Student: The target is 2-amino-4-hydroxy-6-hydroxymethyldihydropteridine pyrophosphokinase from Sphingomonadales: MRAARGSGSEPGLGHEHRYLVALGSNRRLPGIGGPRAVLNAAVAALSESGWRVVAVARPVASAPIGPSLRRYANGAVLIAGDRDPRATLRDLQRIETAFGRRRRGQRWRSRTLDLDIVLWSGGVWHGPHLTIPHPLFRDRDFVLRPAAQIAPQWRDPVTGRTLRQLAARHGRQS

The starting design is a 70-residue minibinder: MSDWEIAKRKAEEIVPGQKVSPEERREHVDLLLIVLARLRIIELREEGRHEEADELERKLDEFIEERRRQ

Predicted structure:
């Protein structure tokens, strides 16, 4: 039976990892920038954290959410490095915190930036705080569209379908 | 060079800005500066370097306040 990957710090098996990461933002940082600027800064922060940014999707707009009528900007990025899924999640969480993930001192609102691991080159990961593939991505056009833009041939290890196939299927039947 | 000046230099170098208006470029540079400074603050606190983190946080708070007055 497959154990959780969190126990394996095994070097050598082509040790470069690739991750498809979904990005979302619907919030301005106070007086500084809107959602697209937030996504651009998120990609830059990934690069400054030591990730190789392989591809960046053009952002897509989502329908306004709630009474504020704020629009989401949604994107995807393909990154490569030698960090396993747990270390990757920690890096993403640090970046989210830098965008004001928590509401300390009421200066920043939570959810200014969401970063989610959608797919991993190692396939399936099941851990106490991380599931890859992301369990909800197949139902989210705002993830599938940008993801298929930059990694159309990447196969979902659970369904066997490529991102292109998933995006096309969702658009026809949702 | 201080942590603040390093973050500022990086933000200006990373955002080339030739394909956006000067106003949009400033927006992207300012946002990236804030993010890079906060990432550095997190790092300093994880290393136990709290006095350095406090100084950087003070400069960052000052910067954000200046921008809000615009």
């Amino acid at each position: 039976m497959r154990a959780a990957r969190g126990s394996g710090s095994e070097p050598g098996l082509g040790h470069e990892h690739r991750y498809l990461v979904a990005l979302g933002s619907n919030r301005r940082l106070p007086g500084i920038g809107g959602p697209r600027a937030v996504l651009n800064a998120a990609v830059a922060a990934l690069s400054e954290s030591g990730w190789r940014v392989v591809a960046v999707a053009r952002p897509v707009a989502s329908a306004p959410i709630g009474p504020s009528l704020r629009r989401y900007a949604n994107g995807a990025v393909l990154i490569a490095g030698d960090r396993d899924p747990r270390a990757t999640l920690r890096d993403l969480q640090r970046i989210e915190t830098a965008f004001g993930r928590r509401r300390r001192g009421q200066r920043w609102r939570s959810r200014t930036l969401d970063l989610d691991i959608v797919l991993w080159s190692g396939g399936v990961w099941h851990g106490p705080h991380l599931t890859i593939p992301h369990p909800l991505f197949r139902d989210r056009d705002f993830v599938l569209r940008p993801a298929a833009q930059i990694a159309p041939q990447w196969r979902d290890p659970v369904t066997g379908r490529t991102l292109r196939q998933l995006a096309a299927r969702h658009g026809r039947q949702s | 060079m201080s942590d603040w000046e390093i973050a500022k230099r990086k933000a200006e170098e990373i955002v080339p800005g030739q394909k956006v208006s000067p106003e949009e470029r400033r927006e992207h540079v300012d946002l990236l500066l804030i993010v890079l400074a906060r990432l550095r603050i997190i790092e300093l606190r994880e290393e136990g370097r709290h006095e350095e983190a406090d100084e950087l946080e003070r400069k960052l708070d000052e910067f954000i306040e200046e921008r809000r007055r615009q």

Where do they meet?

Tutor: The site spans the target's helical stretches from A37 to E48 and R94 to F99, plus the loop around I32. Of the binder's three helices, the second supplies most of the contact, laying L31, L32, V35, L39 and I42 against a largely nonpolar surface. Binder K10 and E46 form salt bridges with target E48 and R94. All structures and binding effects here are predictions from modelled interfaces, not measurements.

Student: What happens with R to D at position 38, in the second helix?

Tutor: It gives a predicted loss, so the starting design remains the parent sequence. Like arginine, aspartate touches target A98, and it adds a salt bridge with target R103. However, A98 lies near a helix's C-terminal end, where exposed backbone carbonyls may suit a positive side chain better.

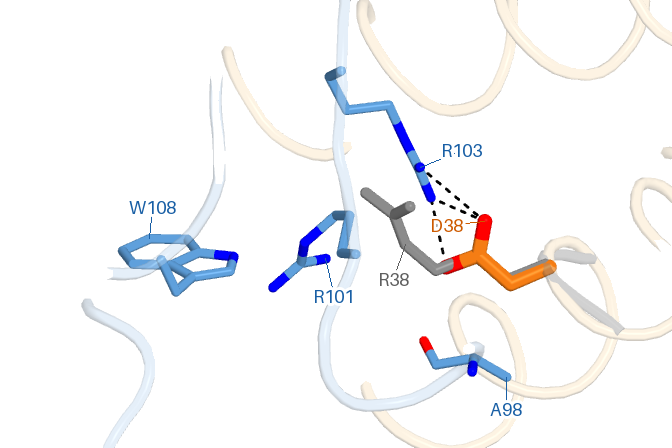
R to D at position 38 near target A98, R101 and R103, with the old side chain gray, the new one orange and target residues blue. Throughout, dashed lines are the polar contacts of just the one model drawn; only those that persist from model to model count as bonds in the text.

Student: And H to N at position 28, earlier in that helix?

Tutor: This mutant outperforms in silico and becomes the parent sequence. Histidine rests against target A37, while the smaller asparagine only grazes it, so the contacts don't explain the gain.

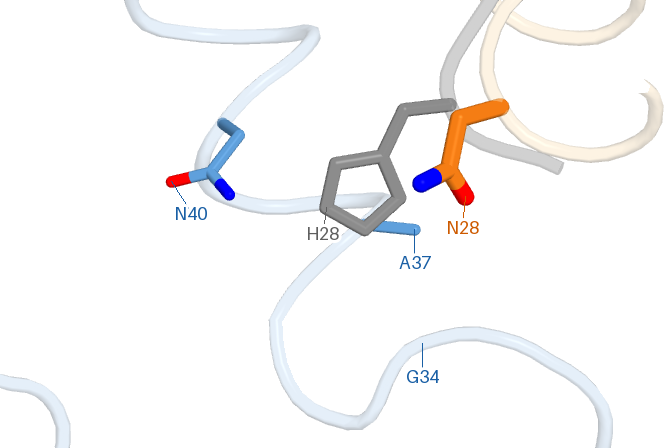
H to N at position 28, beside target G34, A37 and N40.

Student: What about L to V at position 60, in the third helix?

Tutor: Predicted affinity is essentially unchanged, and the change is not kept. Neither side chain holds a contact with the target. The binder shifts, gaining contacts at target I32 and G33 while its I42 leaves target R94.

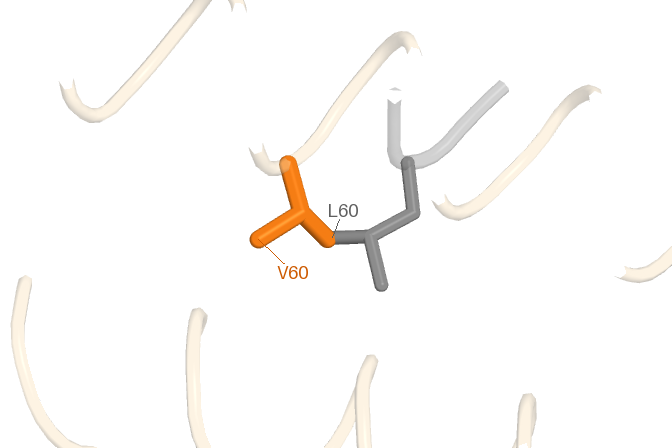
L to V at position 60, with no target residue close enough to draw.

Student: How does R to L at position 38 fare?

Tutor: It is expected to reduce affinity sharply. In the current parent sequence, arginine hydrogen-bonds to the backbone of target A98. Leucine touches target A98 and R101, but its side chain cannot donate that bond, and the binder shifts. Aspartate is no donor either, which suggests that this position needs one.

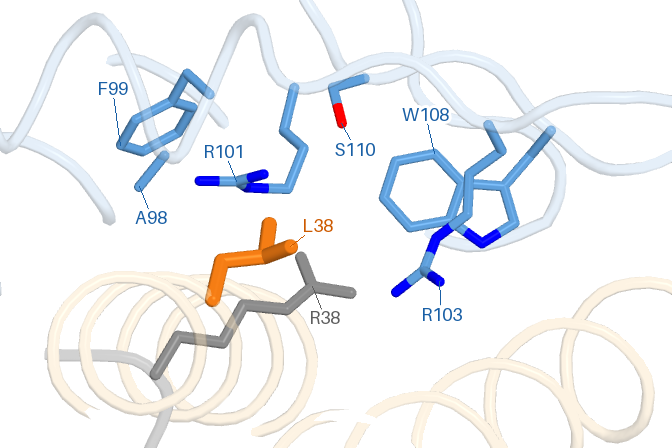
R to L at position 38, near target A98, F99 and R101.

Student: Take K to R at position 10, E to S at position 24 and L to F at position 32 together.

Tutor: The result is a large predicted loss. In the first helix, R10 preserves the salt bridge to target E48, while S24 gives up only a faint contact with target G33. Binder L32 lies across target A41 and A44, whereas phenylalanine keeps only A44. The ring may fit poorly against these alanines, though no change is isolated.

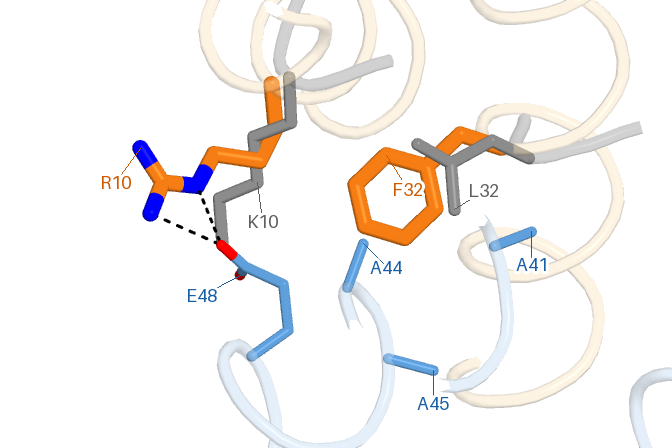
L to F at position 32 and K to R at position 10, near target A41, A44 and E48.

Student: What of L to F at position 31, L to R at position 39 and H to E at position 50?

Tutor: The mutant underperforms badly in silico, with no reliable placement on the target. In the parent sequence, L31 nestles against target A37, V38 and A41, and L39 against target A45, R94, I95 and A98. H50, in the third helix, makes no lasting contact. Extra bulk at 31 or a charge at 39 could each disrupt this mostly nonpolar fit.

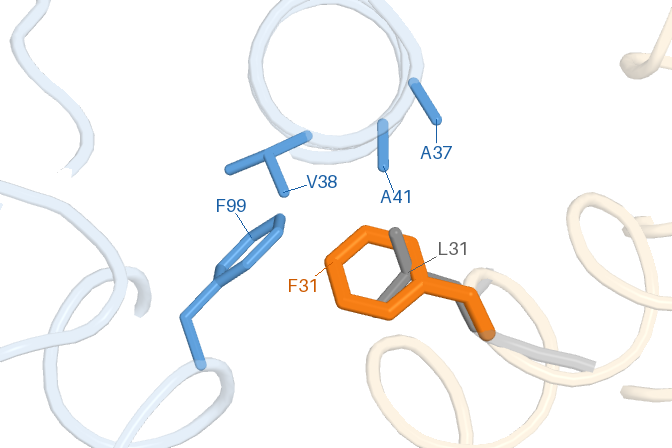
L to F at position 31, laid onto the parent sequence's pose near target A37, V38, A41 and F99.

Student: And I to A at position 14, E to F at position 24 and E to D at position 46?

Tutor: These are expected to reduce affinity greatly. Binder I14, in the first helix, leans on target E48, but alanine merely brushes target A44. F24 only skims target N40. D46 loses the salt bridge to target R94, plausibly because it is one carbon shorter. The binder shifts, and new contacts from its E27 apparently fail to compensate.

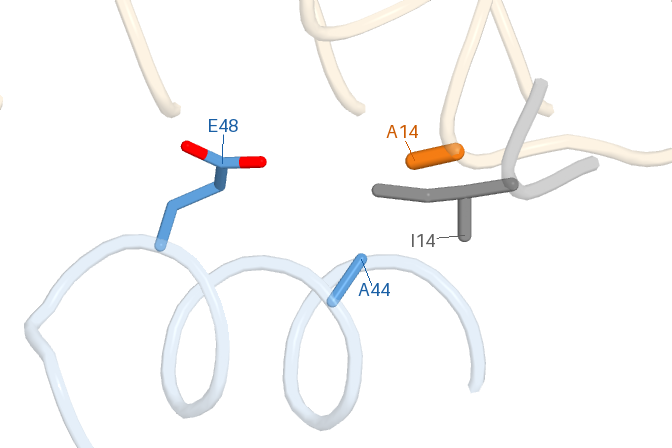
I to A at position 14, beside target A44 and E48.

Student: Suppose we combine K to Y at position 10, L to F at position 31 and E to D at position 46.

Tutor: That brings a steep predicted loss, and the binder has no dependable position. The changes put the salt bridges to target E48 and R94 at risk and may crowd target A37, V38 and A41. Their shares can't be separated.

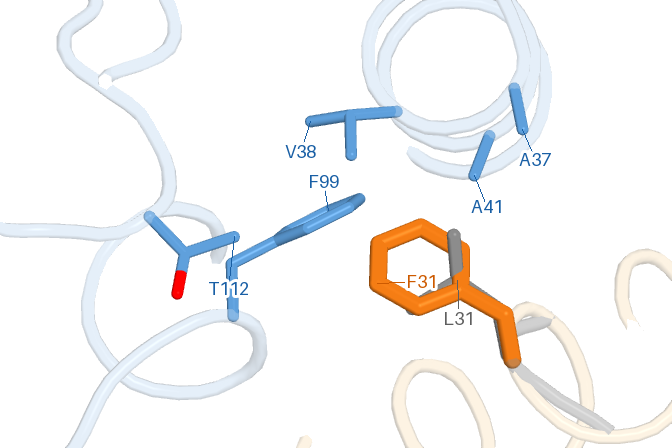
L to F at position 31, overlaid on the parent sequence's pose beside target A37, V38 and A41.

Student: What does K to D at position 10 do alone?

Tutor: It performs about level in silico and is not adopted. The salt bridge to target E48 disappears, and the binder takes a different pose, with D10 against target P30 and G31. The tie therefore says little about whether the original pose can spare that bridge.

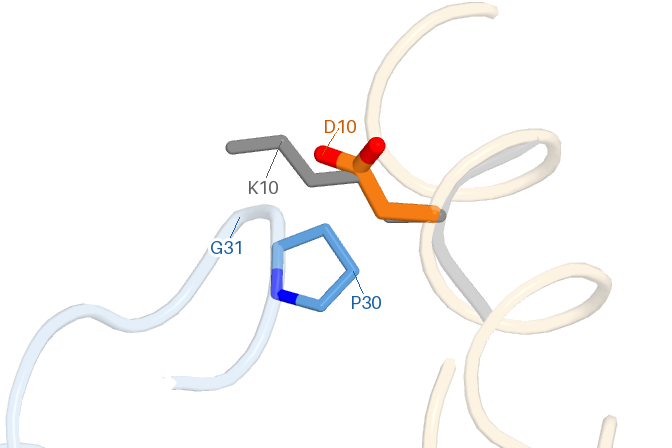
K to D at position 10 near target P30 and G31, with the old binder laid onto the new pose.

Student: How about E to Q at position 27, N to S at position 28 and L to F at position 39?

Tutor: Together they underperform in silico. Q27 draws closer to target I32 and G33 and hydrogen-bonds to the backbone of G34, while S28 makes only light contacts. F39 retains target R94, I95 and A98 but loses A45. As the binder shifts, its I42 leaves target R94 and T97, so closer contact at the loop may come at the other end's expense.

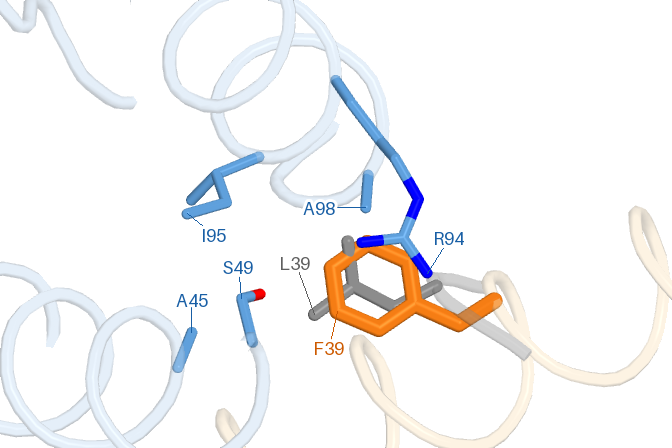
L to F at position 39, near target A45, R94, I95 and A98.

Student: And E to I at position 24, E to D at position 27 and L to Y at position 31?

Tutor: A large loss is predicted. Both glutamates have only faint contacts with the target loop, and their replacements offer little or none. Tyrosine keeps target A41 but trades A37 and V38 for I32 and F99, suggesting that the ring cannot sit where leucine does, although the other changes may contribute.

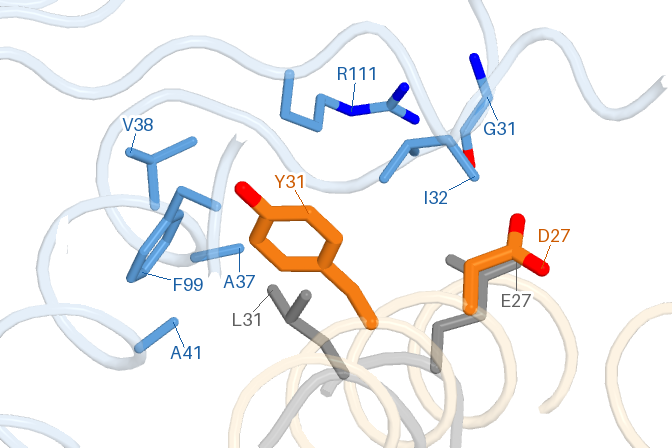
L to Y at position 31 and E to D at position 27, near target G31, I32, A37, V38, A41 and F99.

Student: What about I to Y at position 42, late in the second helix?

Tutor: That alone is expected to reduce affinity substantially. Isoleucine lies against target R94 and T97. Tyrosine keeps only R94 and the binder shifts, so this spot probably prefers a compact, branched side chain.

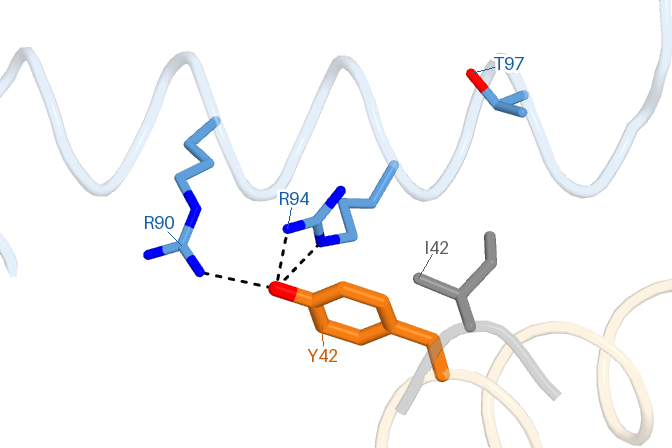
I to Y at position 42, beside target R90, R94 and T97.

Student: How do P to A at position 16, Q to Y at position 18 and L to V at position 60 fare?

Tutor: They yield a predicted gain, and this mutant becomes the parent sequence. A16, in the first helix, and V60 stay clear of the target. In the loop after that helix, Y18 reaches target N40, where glutamine has no lasting contact. The binder shifts, letting its E27 form a salt bridge with target R28 and its N28 settle against target A37. Tyrosine's broad ring is a plausible contributor, and the change at 60 is neutral alone, but the credit belongs to the combination.

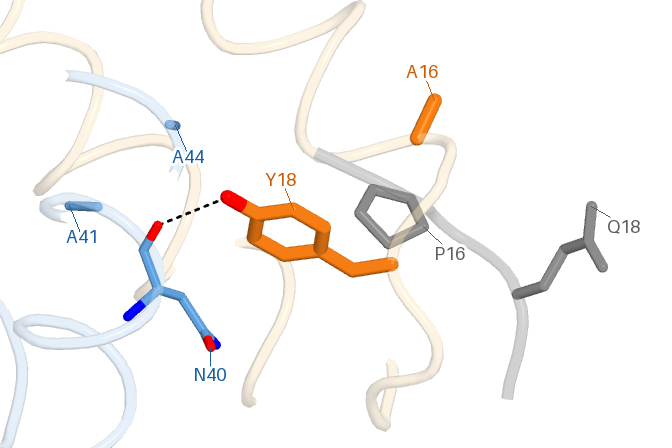
Q to Y at position 18 and P to A at position 16 near target N40, A41 and A44, with the old binder laid onto the new pose.

Student: What comes of L to F at position 32, L to E at position 39 and E to A at position 46?

Tutor: The mutant underperforms severely in silico and cannot be placed with confidence. Alanine cannot bridge to target R94, glutamate puts a charge where leucine meets target I95 and A98, and phenylalanine may crowd target A41 and A44. Any of these could be responsible.

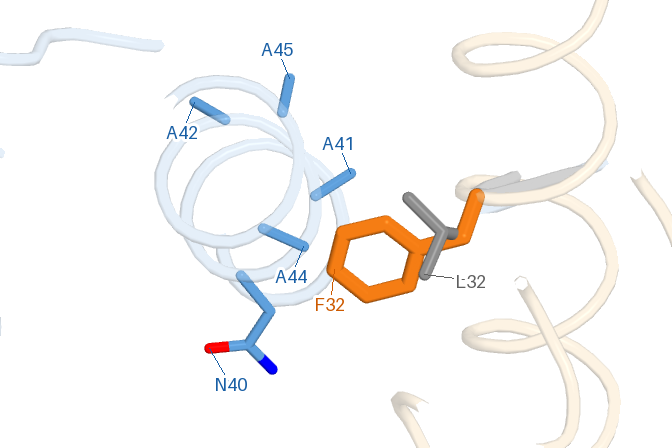
L to F at position 32, laid onto the parent sequence's pose near target N40, A41 and A44.

Student: And K to R at position 10, L to D at position 31 and R to Y at position 38?

Tutor: Here the predicted loss is large. R10 still pairs with target E48. Binder L31 now fits among target L29, I32, G33, A37 and V38, a patch that aspartate hardly reaches. Y38 touches target A98 and R101 but lacks arginine's bond to the backbone. Losing both nonpolar contact and that bond probably matters.

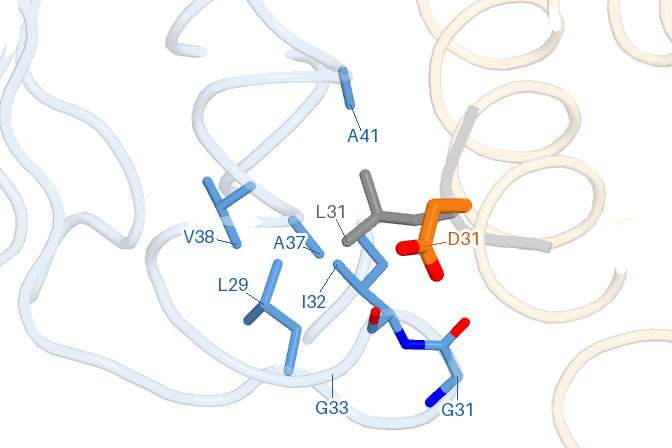
L to D at position 31, among target L29, I32, G33, A37 and V38.

Student: What about Y to G at position 18, E to D at position 27 and L to Q at position 31?

Tutor: They are expected to reduce affinity markedly. Glycine gives up target N40, the shorter D27 loses the bridge to target R28, and polar Q31 retains only target L29. Binder N28 also loses the hydrogen bond it makes to target N40 in the parent sequence. This whole end appears to loosen, with no single cause isolated.

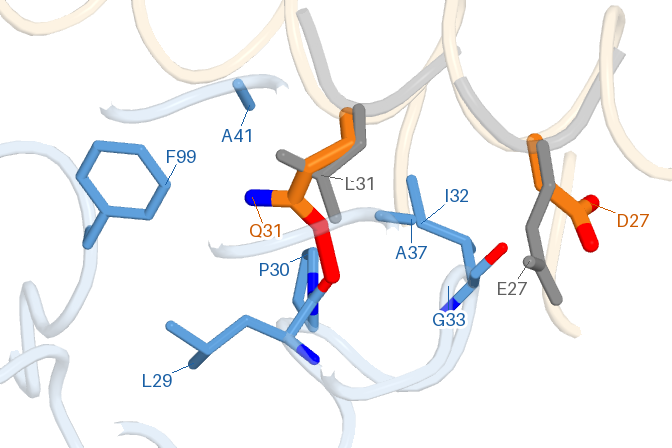
L to Q at position 31 and E to D at position 27, near target L29, P30, I32, G33 and A37.

Student: And N to M at position 28?

Tutor: This change produces a predicted loss. Methionine touches target N40 but loses the hydrogen bond to it and the contact with target A37. Binder Y18 also leaves N40, and binder E27 parts from target R28. Since asparagine beats histidine too, a small polar side chain seems to fit best.

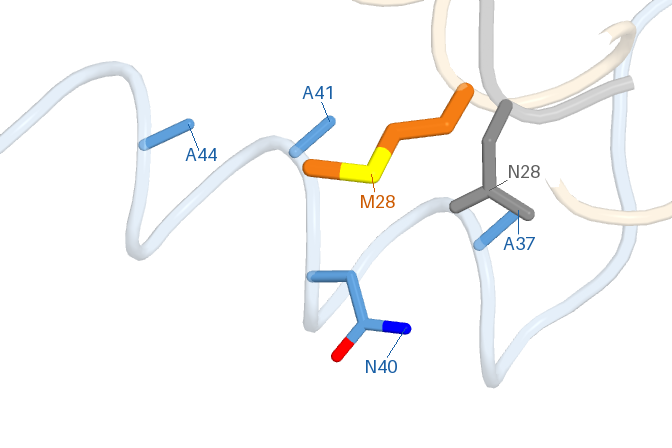
N to M at position 28, beside target A37, N40, A41 and A44.

Student: Which design comes out best overall?

Tutor: The one carrying H to N at position 28, P to A at position 16, Q to Y at position 18 and L to V at position 60. It far outperforms the start in silico, with a confidently predicted interface: MSDWEIAKRKAEEIVAGYKVSPEERRENVDLLLIVLARLRIIELREEGRHEEADELERKVDEFIEERRRQ

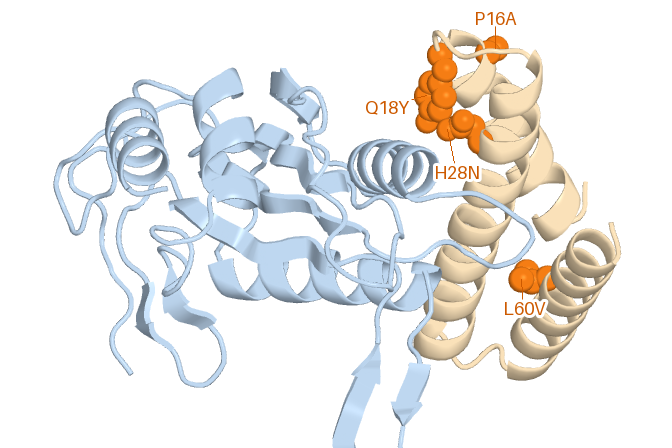
The final complex, with the target pale blue, the binder pale orange and side chains that differ from the start as orange spheres.

Student: So what does this target want from a binder?

Tutor: The predictions favor an aliphatic helix face: L31 by target I32, A37 and V38, L32 over target A41 and A44, L39 by target I95 and A98, and I42 against target R94 and T97. Around it they favor arginine at 38, bonding to the backbone of target A98, and a small polar asparagine at 28, with Y18 joining it at target N40. At the edges, binder E27, E46 and K10 pair with target R28, R94 and E48, though none of these bridges is shown to be essential.

The predictions argue against aromatic rings at 31, 32, 39 and 42, polar or charged side chains at 31 and 39, and shortening the two glutamates. The evidence is firmest at 28, 38 and 42, where single changes isolate the effect, while the other preferences are inferred from combined changes.